The target was a putative PIN-family toxin component of a toxin-antitoxin system from Betaproteobacteria: MLRLVLDTNVVLDLLYWNDPAAIPLQLGLDCGAARLLCDAACLEELRRVLRLTRFGLDEPAQARLWQRYRDTCEPVATPPAPSHPLPRCKDPDDQKFLELAFAGVADLLVTKDKALLALARRRKALGRLAIVTPAEAGLRLAPAFRPDATETAA

The starting binder was a nanobody, numbered here sequentially along its chain: QVQLQESGGGLVQAGGSLRLSCAASGRTSSIISMGWFRQAPGKEREFVATIYLGGGYTYYTDSVKGRFTISRDNAKNTVYLQMNSLKPDDTAVYYCAAREQLLKRILRESSYDYWGQGTQVTVSS

Folding the sequences together gives this model.
Amino acid sequence: MLRLVLDTNVVLDLLYWNDPAAIPLQLGLDCGAARLLCDAACLEELRRVLRLTRFGLDEPAQARLWQRYRDTCEPVATPPAPSHPLPRCKDPDDQKFLELAFAGVADLLVTKDKALLALARRRKALGRLAIVTPAEAGLRLAPAFRPDATETAA
Amino acid sequence: QVQLQESGGGLVQAGGSLRLSCAASGRTSSIISMGWFRQAPGKEREFVATIYLGGGYTYYTDSVKGRFTISRDNAKNTVYLQMNSLKPDDTAVYYCAAREQLLKRILRESSYDYWGQGTQVTVSS
């Protein structure tokens, strides 16, 4: 079972856009191979983003989507300051996802954002955490819902 | 908006096979996944299997893995459940269900937007 942090755009691919490219990630959640982590800061960013006029959502619809995501997640109490230095994202608004990922002992930070993905090569600084695209996250989860593809190779 | 019609239920001996069909009609373009639930007498409705229409990904409850196969025919908006090695414990009304939204729990009935009327499957010993 992998512990995942999703950036806000990946959350929206699942929550609002219903993007077919996110189906492998959804399958990992459905079969119990993945668990989502959230904290107050990342949930507040989602709340602010859902208010943007481009989504065309009234306040009840915003609240329903926000609550659906929150109820899907395991809550994490992210400390105000990390116990050790974290890699710094060029976009400071995205630093909260790294903070959540370390505080929650995440296995994967799933993102499409180039600024976060640029940190993926910082392996010593990331430790056990991997920063991956949604497609790569799906590949890591695939054995849990397509076991025949890996187990029957012998 | 979407109508689901099951067919293919019936009476079968233990060890036998049945194939269920679920035809979807109406505004089917919004459906992300289709699947099956079942309800035995006196029991709560339980999840059986689902197929995601994008990519053809499938998922099964543990009690049916290796015995049941879910598949689809895109041209006909039809989903099938091939049930092999049937057991008396598989006796239930089987319901087709369809889901329009991700980030809902696959095992919960409330995650599914459309339901069929059900088809009876009876497995005799």

The site was largely helical, with hydrophobic residues such as L14, L15, I23 and L27 alongside the charged D30 and R68 and a loop containing N18. From the binder's CDR2, Y52 and Y57 lay against target I23 and L27, and Y59 against C31. From its CDR3, L102 and L103 met target L14, Q101 and K104 reached R68, and R99 formed a salt bridge with D30. All structures and binding effects described here were computed and would need experiments to confirm them. Each step was made on the template, meaning the best design up to that point.

The first step was Y57E/R99S, and this binder was predicted to underperform the template. Binder Y57 had covered target I23, P24, L27 and F145, while R99 had paired with D30. The variant could not be placed reliably on the target. Glutamate suits a nonpolar patch poorly and serine cannot form a salt bridge, so either replacement could have been responsible.

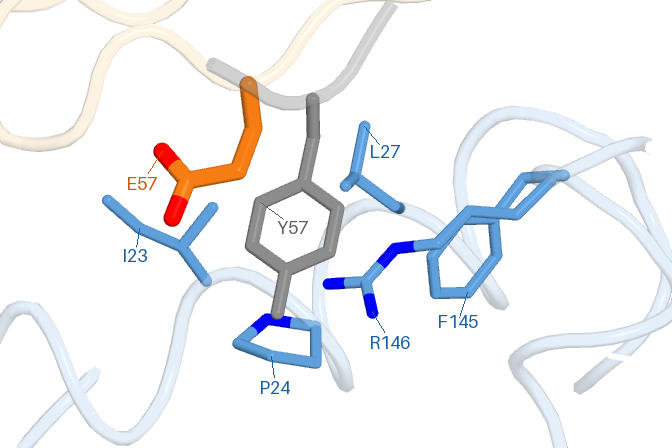
Y57E near target I23, P24, L27 and F145, with the old side chain in gray, the new one in orange and target residues in blue. Throughout, dashed lines are the polar contacts of just the one model drawn; only those that persist from model to model count as bonds in the text.

Once Y57N was introduced on its own, the binder was expected to hold the target more loosely. Again the model settled on no dependable arrangement. Asparagine is uncharged, which suggested that giving up the broad aromatic ring over target I23, P24, L27 and F145 was costly even without an added charge.

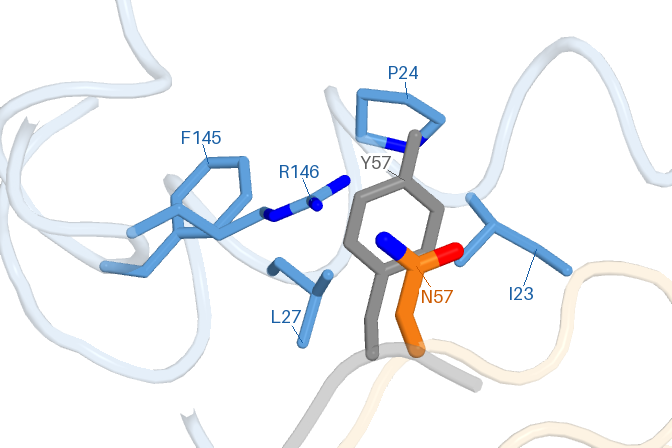
Y57N beside target I23, P24, L27 and F145.

The complex with the L102E variant was computed to be less tight than that with the template. In CDR3, L102 had nestled against target L14, N18 and Q26, with its backbone hydrogen-bonded to N18. The variant's position was uncertain, but burying a carboxylate where a leucine had been would probably cost hydration with little in return.

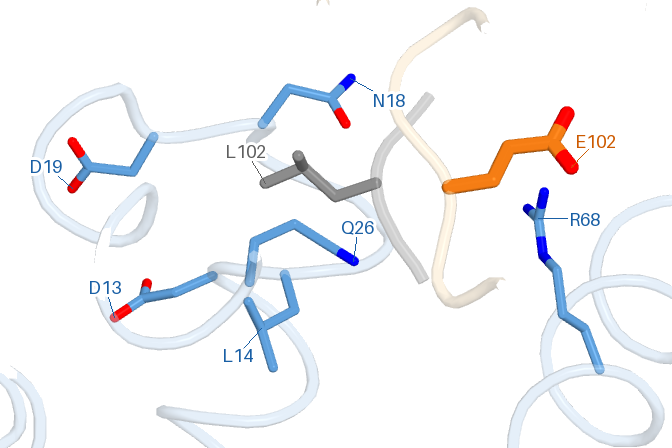
L102E among target D13, L14, N18, D19 and Q26.

The binder with L107K was predicted to outbind the template. Neither leucine nor lysine at this CDR3 position touched the target consistently, so the contacts did not explain the gain. Lysine may simply have been better suited to solvent exposure. L107K was carried forward.

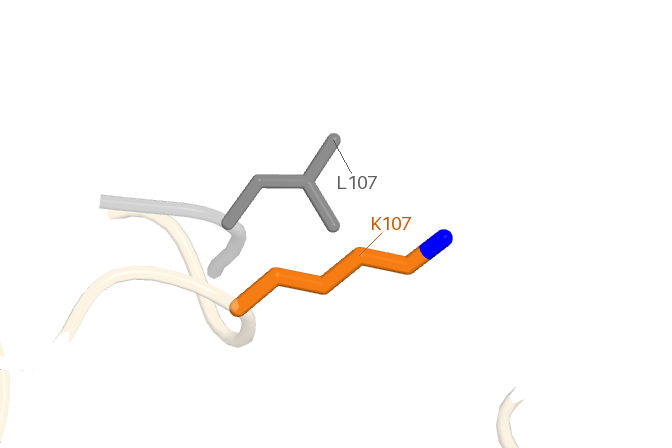
L107K, with no target residue near enough to be drawn.

With L102S in place, the modelled binder held the target far more loosely. No reliable complex emerged to show what became of the leucine's contacts with target L14, N18 and Q26. Serine is small and neutral, so the result pointed to a need for nonpolar bulk here, beyond merely avoiding a charge.

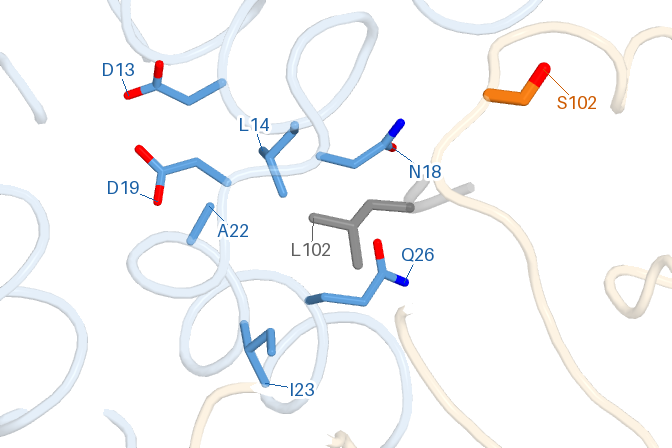
L102S, overlaid on the earlier design's pose, near target L14, N18, A22, I23 and Q26.

The G54A/E109P variant was predicted to form a tighter complex than the template. In CDR2, G54 had only grazed target I23, whereas the methyl group of A54 rested against P20. Position 109 in CDR3 had no lasting contact before or after, although proline may have stiffened the loop. The new nonpolar contact was a plausible source of the gain, but the two replacements were not tested separately. Both entered the template.

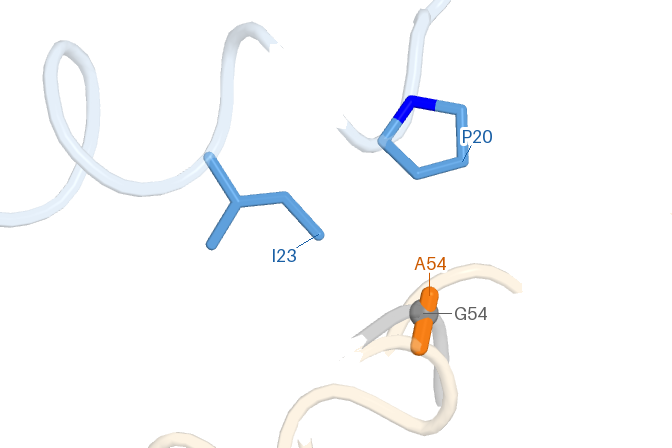
G54A next to target P20 and I23.

The binder with Y52R/L103F was computed to fall far short of the template. Binder Y52 had lain on target I23 and L27, and L103 had packed against L14 and L15 while its backbone bonded to Q26. The variant found no convincing placement. Arginine brought a charge to a hydrophobic surface and phenylalanine might have crowded the leucine's space, but their effects could not be separated.

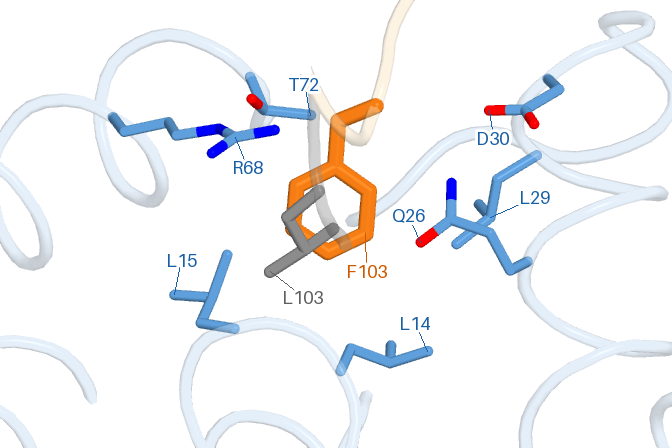
L103F near target L14, L15, Q26 and L29.

Once Y52V/L103R was introduced, predicted binding was again far looser, and the binder's position was unresolved. This time position 52 stayed nonpolar but shrank, probably covering less of target I23 and L27, while the charge went to position 103, beside L14 and L15 and not far from the like-charged R68. Either change could have done the damage.

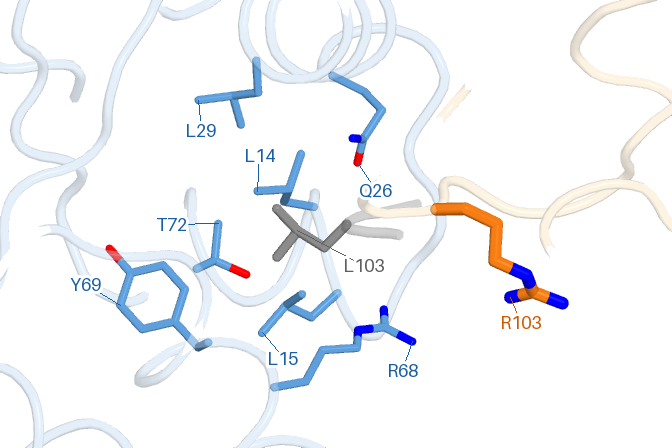
L103R near target L14, L15, R68 and Y69.

The complex with the Y57T/T58D variant was modelled as less tight than the template's. Binder T57 still touched target L27 and F145 but no longer reached I23 or P24, and D58 lost the faint contact that T58 had made with F145 and P147. The reduced coverage agreed with the earlier results at position 57, though the aspartate may also have contributed.

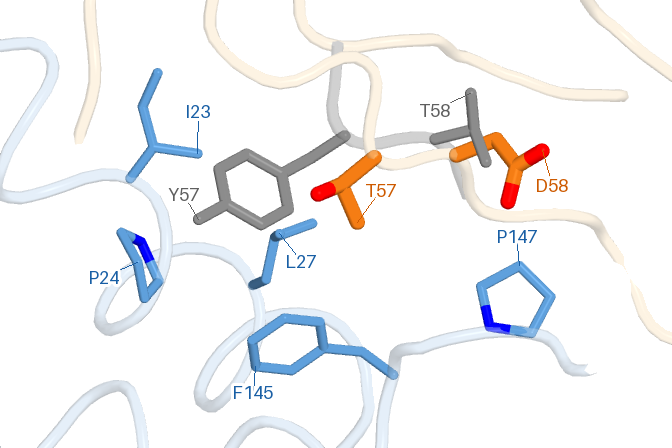
Y57T/T58D beside target I23, P24, L27, F145 and P147.

The binder with Y52L/L102H was predicted to underperform the template by a wide margin, and it had no well-defined complex. Leucine at 52 kept hydrophobic character but lacked the flat ring that had lain on target I23 and L27. Histidine at 102 set a rigid, polar ring where leucine had fitted against L14. Neither could be blamed alone.

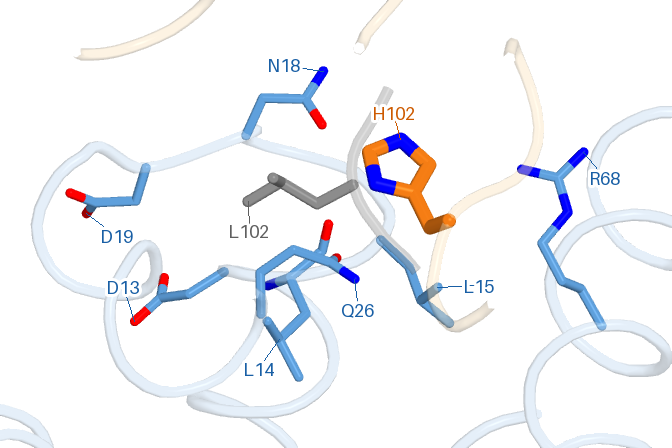
L102H among target L14, L15, N18 and Q26.

With Y52K as the only replacement, the binder was expected to hold the target far more loosely. Lysine might in principle have paired with nearby target D30, but no trustworthy arrangement was found. This step isolated position 52 and suggested that a flexible, charged chain could not stand in for tyrosine on I23 and L27.

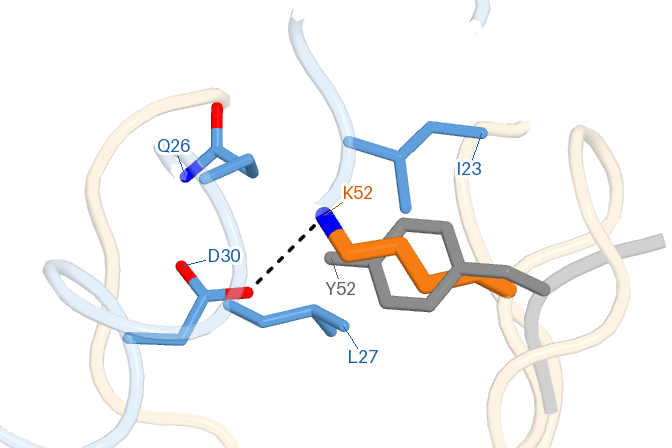
Y52K near target I23, Q26, L27 and D30.

The L102Q variant was computed to bind less tightly than the template. Binder Q102 remained against target L14 and N18, but lost the contact with Q26 and the backbone hydrogen bond to N18. New contacts, from binder Y52 to Q26 and from L103 to R68, did not make up the difference. Like glutamate and serine, glutamine seemed unable to reproduce the fit of a branched, nonpolar side chain.

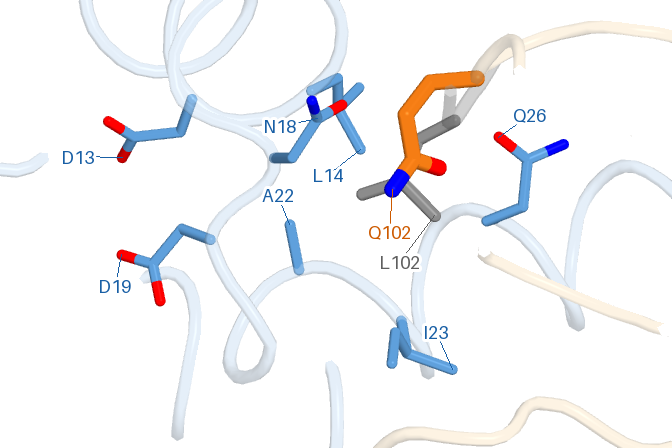
L102Q among target L14, N18, A22, I23 and Q26.

The binder with D113N was predicted roughly to match the template. This CDR3 position made no persistent contact with the target as either residue, and removing its charge had little apparent effect. The template kept D113.

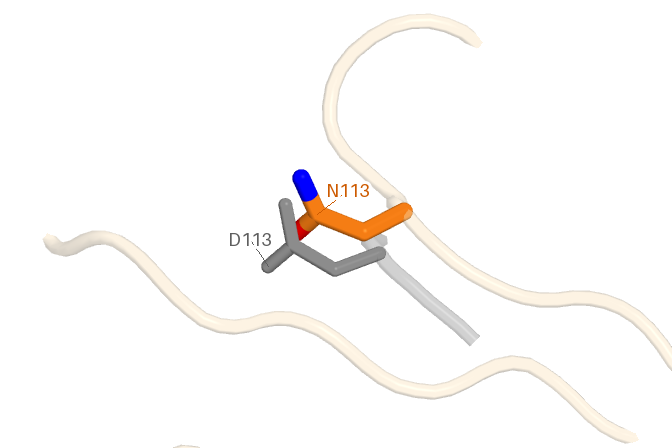
D113N, with no target residue within drawing range.

Once R99K was introduced, the modelled binder held the target far more tightly. In the template, R99 no longer made its original salt bridge and only brushed target Q26, and K99 had no regular contact at all. The differences appeared further along CDR3. Binder L102 gained packing against target A22 and I23, and L103 exchanged its backbone hydrogen bond to Q26 for one to the backbone of L14. The smaller lysine may have let the loop seat itself better while preserving the positive charge. R99K was carried forward.

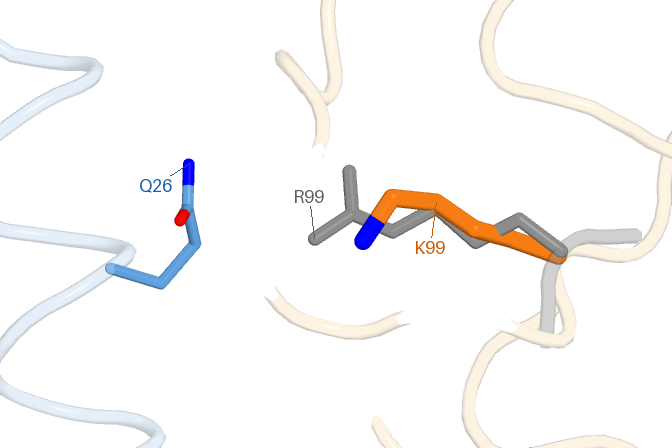
R99K with target Q26.

The complex with the Y52H variant was predicted to be far weaker than the template's, and its geometry was uncertain. Histidine retained an aromatic ring, but a smaller and more polar one. Together with the lysine result, this suggested that target I23 and L27 called for the larger, more hydrophobic face of tyrosine.

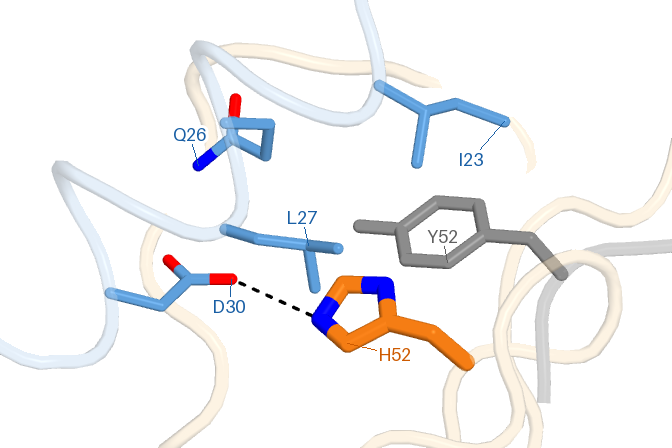
Y52H near target I23, Q26, L27 and D30.

The binder with R105P/I106A was computed to outbind the template. In CDR3, R105 had by now formed a salt bridge with target D30, packed against L29 and hydrogen-bonded to its backbone, whereas P105 only skimmed Q26 and D30. A106 kept both the packing and the backbone hydrogen bond that I106 had made with D30. Elsewhere, binder Y59 gained packing on D30 and a hydrogen bond to its backbone, and I32 in CDR1 regained contact with N18. A stiffer, less bulky loop may have allowed a closer fit that outweighed the lost salt bridge, though neither replacement was tested alone. Both were kept.

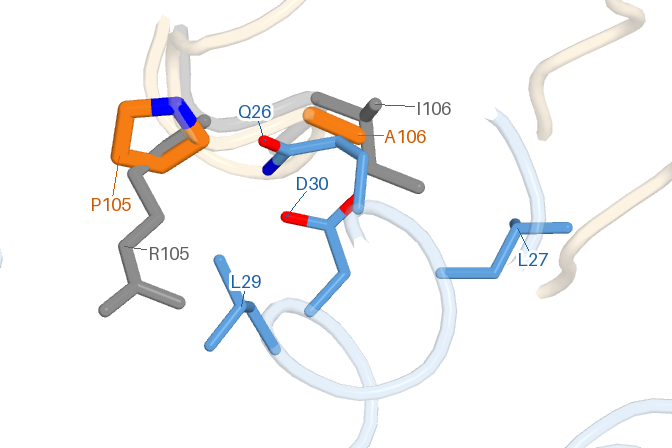
R105P/I106A beside target Q26, L27, L29 and D30.

The best design overall therefore carried G54A/R99K/R105P/I106A/L107K/E109P. It had a confidently modelled interface and was predicted to bind far better than the starting nanobody: QVQLQESGGGLVQAGGSLRLSCAASGRTSSIISMGWFRQAPGKEREFVATIYLAGGYTYYTDSVKGRFTISRDNAKNTVYLQMNSLKPDDTAVYYCAAKEQLLKPAKRPSSYDYWGQGTQVTVSS

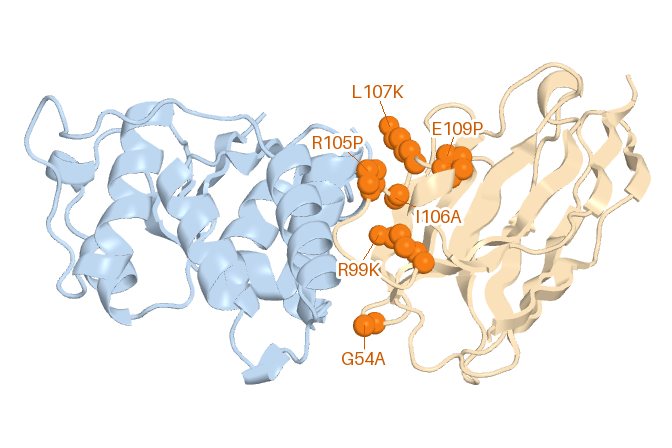
The final complex, with the target in pale blue, the binder in pale orange and the side chains that differ from the start as orange spheres.

For this target, the predictions favored tyrosines at binder positions 52 and 57, spread over the surface around target I23 and L27, and leucine at 102, seated among L14, N18, A22, I23 and Q26. Smaller, polar or charged substitutes at these positions fared worse wherever they appeared. Leucine at 103, against target L14, L15 and Y69, also seemed worth keeping, although it was only ever replaced together with Y52. Around this core, the final model placed binder A54 on P20, Y59 on L27, D30 and C31, and Q101 at R68, with backbone hydrogen bonds anchoring CDR3 to L14, N18, Q26 and D30.

The predictions did not require a salt bridge to target D30. They favored lysine at binder positions 99 and 107, away from direct contact, and accommodated prolines at 105 and 109 and alanine at 106 as parts of beneficial pairs. The favored approach was to avoid shrinking or charging the hydrophobic core, and to seek gains at the residues around it.